Biochemist: What is the target, and where does the binder sit?

Structural biologist: It is PerR, a peroxide-responsive transcriptional repressor from Paenibacillus. A 67-residue minibinder lays three strands across a site made of helices and neighbouring loops and strands. All the structures and binding effects discussed here are computed, and none is measured.

Biochemist: The target sequence is: MGSGVQHALEQLKTTGVRITPQRHAILTYLMEAMNHPTADDIYRALEPKFPSMSVATVYNNLKMFMEAGMVRELTYGDNSSRFDANVSDHYHVICQTCGKIEDFSYPPLHDVEHRAAEETGFRITGLRMELYGVCEECNDKKIQQ

The starting binder, our first template, is: PSMEEIIREKKAEVVRRLRARGYVVESQRARPRFNEKKGERLLIIRAEKRAVGGLRIEREMFVFNLN

Predicted starting complex, target first:
């Protein structure tokens, strides 16, 4: 549980960034929960432990983590941005009924990138894939009467 | 000043900062965030930017304290 967080903190220290208790807690929340919280979710979760922490502190730390490549911002439709500490390639499934977002792991789509490069002559530098459907909870509500 | 004037001013500032760093600003979205409990007033601006001569759209978040 803590080894991934400790490694991330050590990486961050090499950039000259000071590790404060609040910064440690924000990163830990993002990494250990492995969910997609909003900035407000993070603030509300940590406020009891850090009553002097400001919303600005949360946003500024998220910005710093994104610039360091440790956190990714997820924006879907009109919803508030969500943040993801797992920056490795993984993909999202979005429920069209309730808006739930789940992760799934899948190998990089190198064959898709290669085919696109061959057909277009582009140097491919990235890919984003999202799947849309109906989550189990929403589907089960239709079945239960 | 009104919130609309503040947003206009901060959006222009984001454009100036990003242009100085070699970017074209493709779009911006501004959202105020208030924490009455602590008297905190923030403006969060999310910009989509592209390096001059490049094709990749990148995102950057700017946090302005309005107090």
């Amino acid at each position: 549980m803590g080894s991934g967080v400790q490694h991330a903190l050590e990486q961050l220290k090499t950039t000259g960034v000071r590790i404060t208790p609040q910064r440690h807690a924000i990163l830990t929340y993002l990494m250990e929960a492995m969910n997609h919280p909003t900035a407000d979710d993070i603030y509300r979760a940590l406020e009891p432990k850090f009553p002097s922490m400001s919303v600005a502190t949360v946003y500024n730390n998220l910005k710093m983590f994104m610039e360091a490549g440790m956190v990714r911002e997820l924006t879907y439709g009109d919803n508030s941005s969500r943040f993801d500490a797992n920056v490795s390639d993984h993909y999202h499934v979005i429920c069209q009924t309730c808006g739930k977002i789940e992760d799934f792991s899948y190998p990089p789509l190198h064959d898709v990138e290669h085919r696109a490069a061959e057909e277009t002559g582009f140097r491919i530098t990235g890919l984003r894939m999202e799947l849309y459907g109906v989550c189990e909870e929403c589907n089960d509500k239709k079945i239960q009467q | 000043p009104s919130m609309e004037e503040i947003i206009r001013e901060k959006k222009a500032e984001v454009v100036r900062r990003l242009r100085a760093r070699g970017y074209v600003v493709e779009s911006q979205r501004a959202r105020p965030r208030f924490n009455e409990k602590k008297g905190e007033r923030l403006l969060i601006i999310r910009a989509e930017k592209r390096a001059v001569g490049g094709l990749r759209i990148e995102r950057e978040m700017f946090v302005f304290n309005l107090n």

Each round modifies the template, the best design so far. What does aspartate in place of Arg56 do?

Structural biologist: It is predicted to be neutral, so the template stays. Either side chain on this binder loop only grazes the target's Thr125, which probably explains why reversing the charge matters so little.

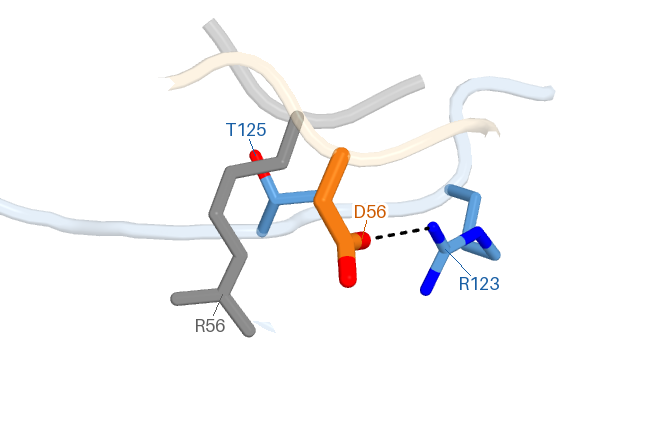
Aspartate in place of Arg56 near target Arg123 and Thr125, with the old side chain gray, the new one orange and target residues blue. These views use one predicted model apiece and draw its polar contacts as dashes; the description keeps to bonds found in a majority of the models.

Biochemist: And glycine in place of Lys38, with lysine in place of Arg46?

Structural biologist: Predicted affinity is lower, and neither is kept. In the template, the loop residue Lys38 hydrogen-bonds to the backbone of target Pro51. Arg46, on the second strand, forms a salt bridge with target Glu73 and a hydrogen bond with target Ser81. Lysine keeps the charge but lacks arginine's broad hydrogen-bonding head, while glycine may loosen the loop. The variant cannot be placed reliably, so both explanations are tentative.

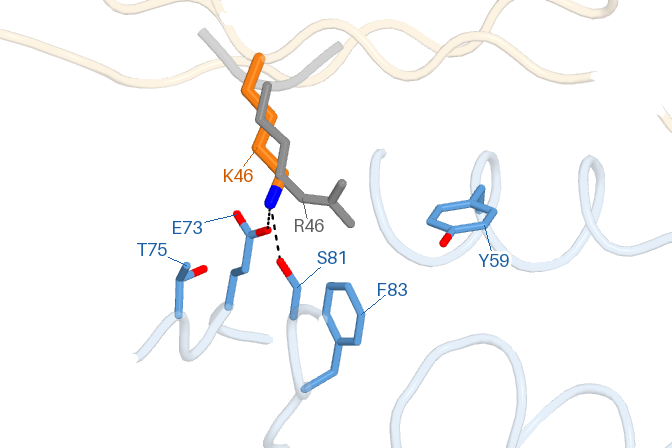
Lysine in place of Arg46, with target Tyr59, Glu73 and Ser81.

Biochemist: What about histidine in place of Arg33 and threonine in place of Leu55?

Structural biologist: The pair is predicted to be beneficial and enters the template. On the first strand, Arg33 forms a salt bridge with target Asp40 and leans against target Tyr59. Histidine gives up the bridge, but nestles against the target's Asp40, Val55 and Tyr59 and hydrogen-bonds to that tyrosine. Binder Leu42 now reaches the tyrosine too. Binder position 55, in a loop, makes no lasting contact either way, so the compact ring is the likelier cause, though no variant isolates it.

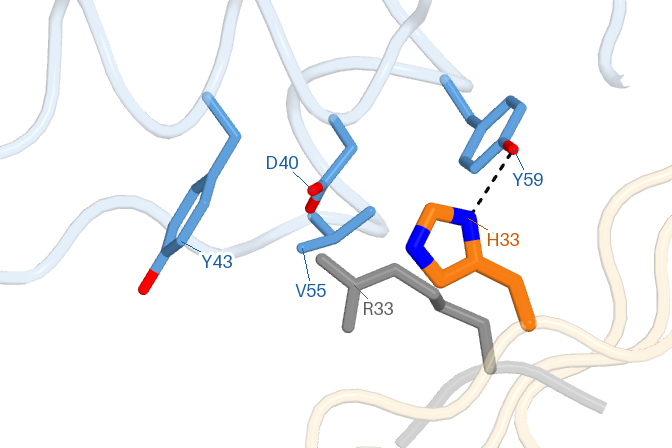
Histidine in place of Arg33, with target Asp40, Val55 and Tyr59.

Biochemist: How about serine in place of His33 and histidine in place of Arg46?

Structural biologist: That lowers predicted affinity, and the template stands. No dependable complex emerges, but serine is probably too small to reproduce the ring's packing, and histidine, short and mostly uncharged, seems a poor partner for target Glu73.

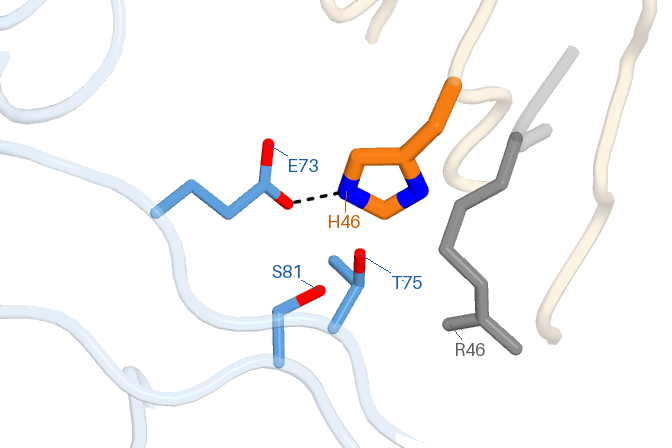
Histidine in place of Arg46, with target Glu73, Thr75 and Ser81.

Biochemist: What happens with isoleucine in place of Val63?

Structural biologist: Predicted affinity is higher, and the replacement is carried forward. Valine, on the third strand, touches target Tyr59. With its extra carbon, isoleucine also reaches the target's Asn60 and Lys63, apparently filling the space better while keeping the branched shape that suits a strand. Binder Met61 trades packing against target Lys63 for target Phe83, and binder Lys38 gains a hydrogen bond to the backbone of target Met53.

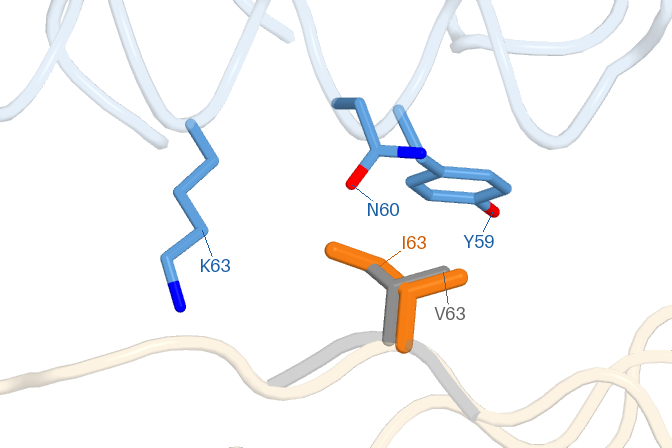
Isoleucine in place of Val63, with target Tyr59, Asn60 and Lys63.

Biochemist: And histidine in place of Glu40, with glutamate in place of Arg46?

Structural biologist: These are predicted to be strongly deleterious and are dropped. The template's Glu40, on the second strand, rests against the target's Ser54 and Val55 and hydrogen-bonds to the target backbone at Val55 and Ala56. A carboxylate suits backbone amides, and histidine may not match it. Glutamate at position 46 would also face the negative target Glu73. This is inference, as the variant's position is uncertain.

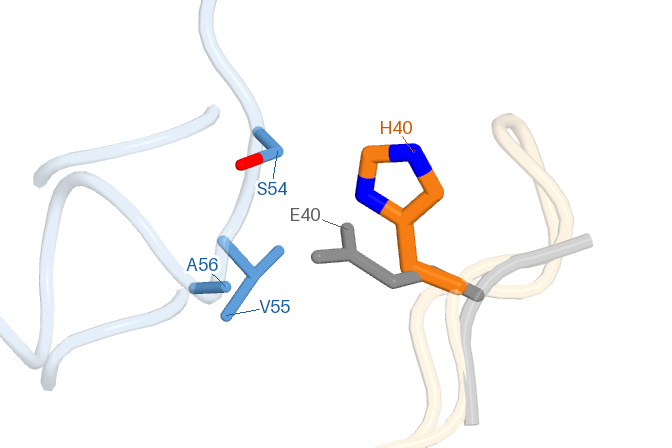
Histidine in place of Glu40, overlaid on the template's pose, with target Ser54, Val55 and Ala56.

Biochemist: What does tyrosine in place of Met61 give?

Structural biologist: Much lower predicted affinity, so methionine stays. From the third strand it fits among the target's Tyr59, Met66 and Phe83, while its backbone hydrogen-bonds to target Lys63. The variant has no trustworthy placement, but a space that suits a flexible, nonpolar chain plausibly cannot take a rigid ring with a hydroxyl.

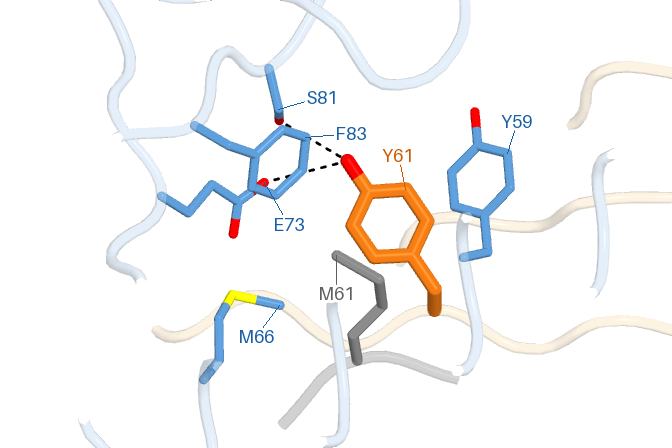
Tyrosine in place of Met61, with target Tyr59, Met66 and Phe83.

Biochemist: Next come histidine in place of Arg31, isoleucine in place of Glu40 and histidine in place of Ile63. How do they fare?

Structural biologist: Predicted affinity is far lower, and none is retained. The template's Arg31, on the first strand, touches target Ser80 and hydrogen-bonds to the backbone of target Asp78. Histidine may fall short there, isoleucine cannot make Glu40's side-chain hydrogen bonds, and position 63 becomes more polar. Without a reliable structure, I cannot separate these effects.

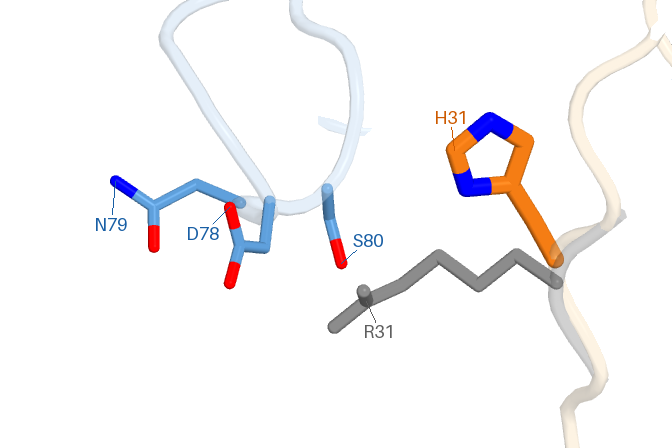
Histidine in place of Arg31, overlaid on the template's pose, with target Asp78, Asn79 and Ser80.

Biochemist: And tyrosine in place of Arg29, aspartate in place of Glu40 and valine in place of Ile44?

Structural biologist: The combination is predicted to be deleterious and is set aside. On the first strand, Arg29 only brushes target Gly77, whereas tyrosine lies against target Asn79. On the second, valine preserves Ile44's contact with target Tyr59. Aspartate, however, loses Glu40's hydrogen bonds, suggesting that reach matters as well as charge. Binder Arg31 and Lys38 also lose their bonds to target Asp78 and Met53, so the cost may be shared.

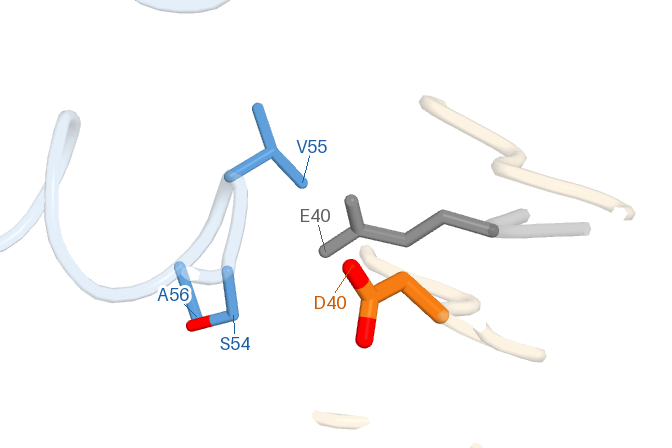
Aspartate in place of Glu40, with target Ser54, Val55 and Ala56.

Biochemist: What of glutamate in place of Asn35, serine in place of Glu40 and glutamate in place of Met61?

Structural biologist: Predicted affinity is much lower, leaving the template unchanged. Its Asn35, on the first strand, hydrogen-bonds to target Tyr43 and touches target Val55. The new contacts are unresolved, but serine probably lacks Glu40's reach, and glutamate at position 61 would bring a charge into nonpolar surroundings.

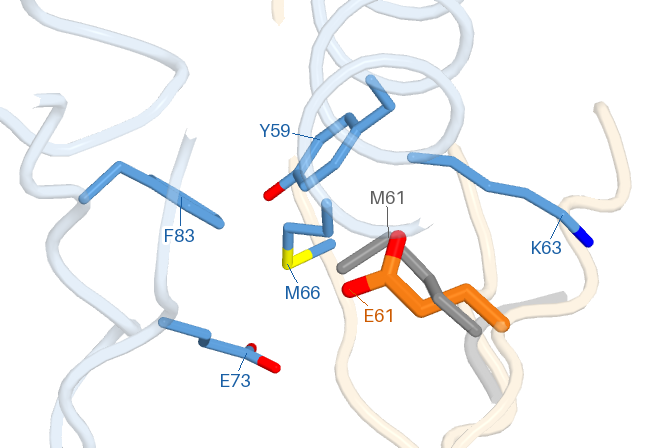
Glutamate in place of Met61, overlaid on the template's pose, with target Tyr59, Met66 and Phe83.

Biochemist: And histidine in place of Glu40, lysine in place of Arg46 and glutamate in place of Met61?

Structural biologist: This round is also predicted to be strongly deleterious, and nothing carries forward. No clear binding arrangement appears. It may combine lost hydrogen bonds to the target backbone with the cost of burying a charge near target Phe83.

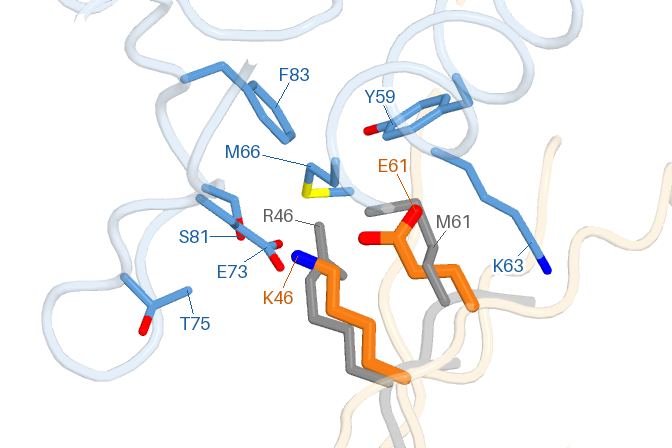
Glutamate in place of Met61 and lysine in place of Arg46, overlaid on the template's pose, with target Tyr59, Glu73, Ser81 and Phe83.

Biochemist: How do glutamate in place of Arg31 and serine in place of Glu58 compare?

Structural biologist: Predicted affinity is about the same, so the template stays. Glu31 loses arginine's bond to target Asp78 and merely skims the target's Tyr59, Asn79, Ser80 and Ser81. The bond from binder Lys38 to target Met53 goes too, so neither seems essential. Position 58, on the binder's third strand, has no stable contact before or after.

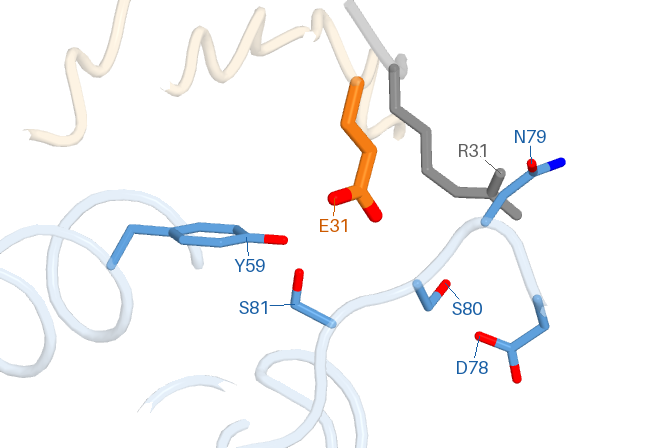
Glutamate in place of Arg31, with target Asp78, Asn79, Ser80 and Ser81.

Biochemist: What about glutamate in place of Leu42, glutamine in place of Ile44 and tyrosine in place of Arg46?

Structural biologist: They give far lower predicted affinity and are discarded. Along the template's second strand, Leu42 covers the target's Val55, Ala56 and Tyr59, and Ile44 also meets that tyrosine. Polar replacements probably spoil this hydrophobic patch, and tyrosine cannot form a salt bridge with target Glu73, although the variant's geometry remains uncertain.

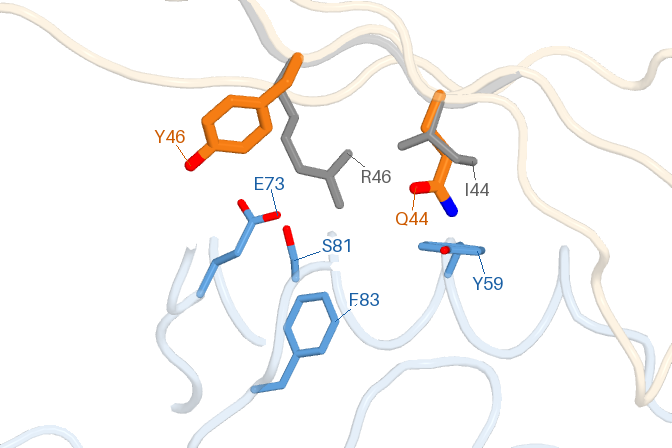
Tyrosine in place of Arg46 and glutamine in place of Ile44, overlaid on the template's pose, with target Tyr59, Glu73 and Ser81.

Biochemist: And glutamate in place of Arg31, threonine in place of Arg46 and lysine in place of Arg59?

Structural biologist: Predicted affinity is much higher, and this becomes the template. Thr46 hardly reaches target Glu73, but Lys59, on the third strand, takes over the salt bridge and bonds to that residue's backbone, where Arg59 has no steady contact. Binder Glu31 now hydrogen-bonds to the target's Ser80 and Ser81, including the latter's backbone. Binder Arg29 gains contacts with target Thr75 and Asn79. Binder Met61 shifts its packing from target Met66 to Lys63, and binder Lys38 releases target Met53.

Since Glu31 brings no predicted gain in the round that retains Arg46, the small threonine may free target Ser81 and Glu73 for new partners. No single replacement can take the credit.

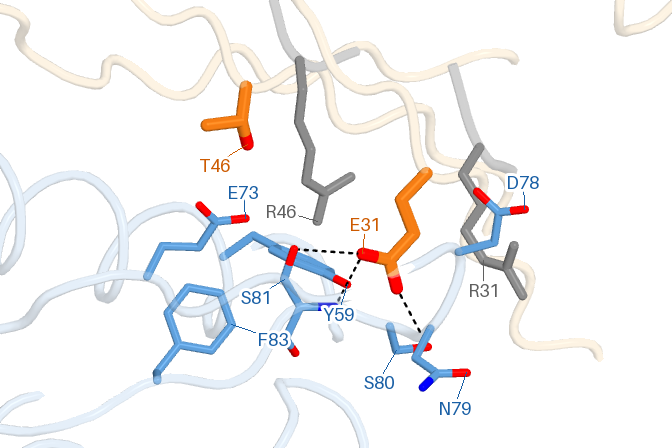
Glutamate in place of Arg31 and threonine in place of Arg46, with target Glu73, Ser80 and Ser81.

Biochemist: What follows from threonine in place of Asn35 and glutamine in place of Lys37?

Structural biologist: The pair is predicted to be neutral and is not adopted. Threonine keeps the contact with target Val55 but loses the hydrogen bond to target Tyr43. In the binder's loop, glutamine gives up Lys37's salt bridge with target Glu47. Water may compete for these polar groups, making the bonds worth little.

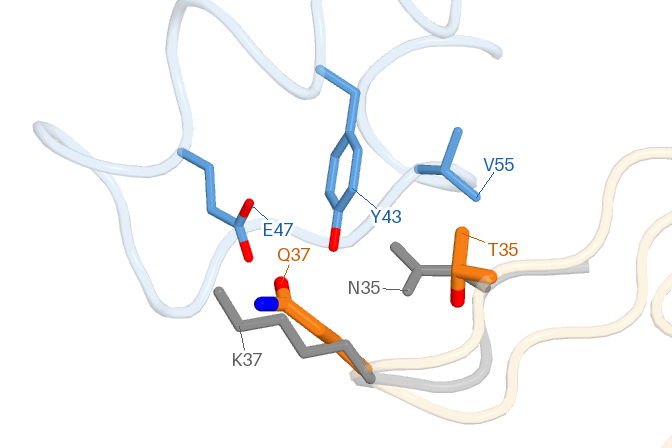
Threonine in place of Asn35 and glutamine in place of Lys37, with target Tyr43, Glu47 and Val55.

Biochemist: And glutamine in place of Lys37 alone?

Structural biologist: Predicted affinity is essentially unchanged, and lysine stays. A hydrogen bond to target Glu47 replaces the salt bridge, suggesting that the charge is dispensable.

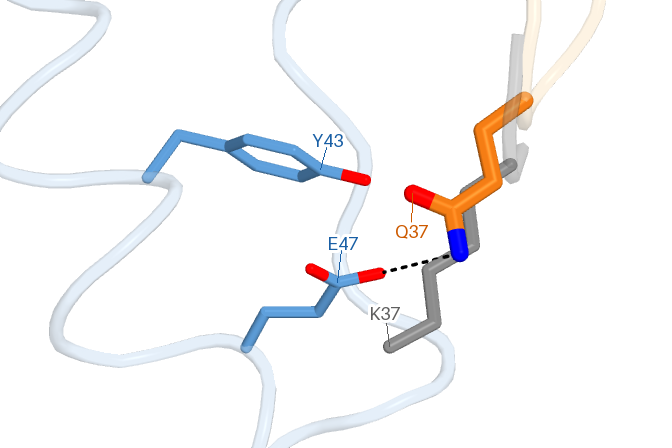
Glutamine in place of Lys37, with target Tyr43 and Glu47.

Biochemist: Which design is best overall?

Structural biologist: The one carrying Glu31, His33, Thr46, Thr55, Lys59 and Ile63. Its interface is confidently modelled, and its predicted affinity is much higher than the starting binder's. Its sequence is: PSMEEIIREKKAEVVRRLRARGYVVESQRAEPHFNEKKGERLLIITAEKRAVGGTRIEKEMFIFNLN

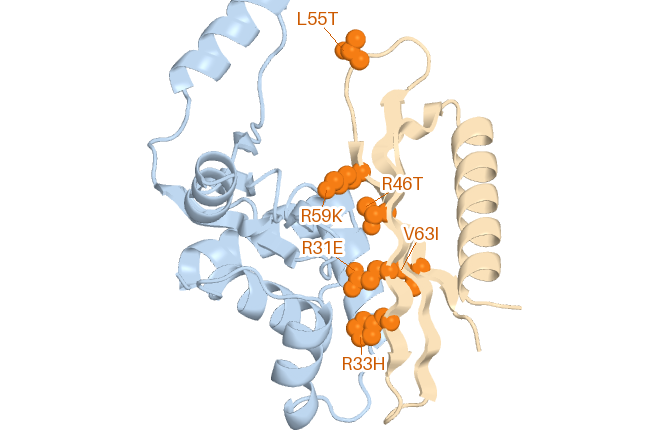
The whole final complex, with the target pale blue, the binder pale orange and side chains that differ from the start as orange spheres.

Biochemist: So what does this target want from a binder?

Structural biologist: The predictions favor a nonpolar cluster around target Tyr59, built from binder Leu42, Ile44, a flexible Met61 and isoleucine rather than valine at 63, with His33 adding a hydrogen-bonding ring. On one flank, they favor binder Glu40, long enough to reach the target backbone at Val55 and Ala56. On the other, they favor a combination of Glu31 facing the target's Ser80 and Ser81, a small Thr46, and Lys59 paired with target Glu73.

Binder positions 35, 37, 56 and 58 appear tolerant. The predictions argue against tyrosine at 61 and, less directly because those replacements come in groups, against charge at 61, polar residues at 42 and 44, replacing Glu40, or removing Arg46 without supplying new partners for target Glu73 and Ser81.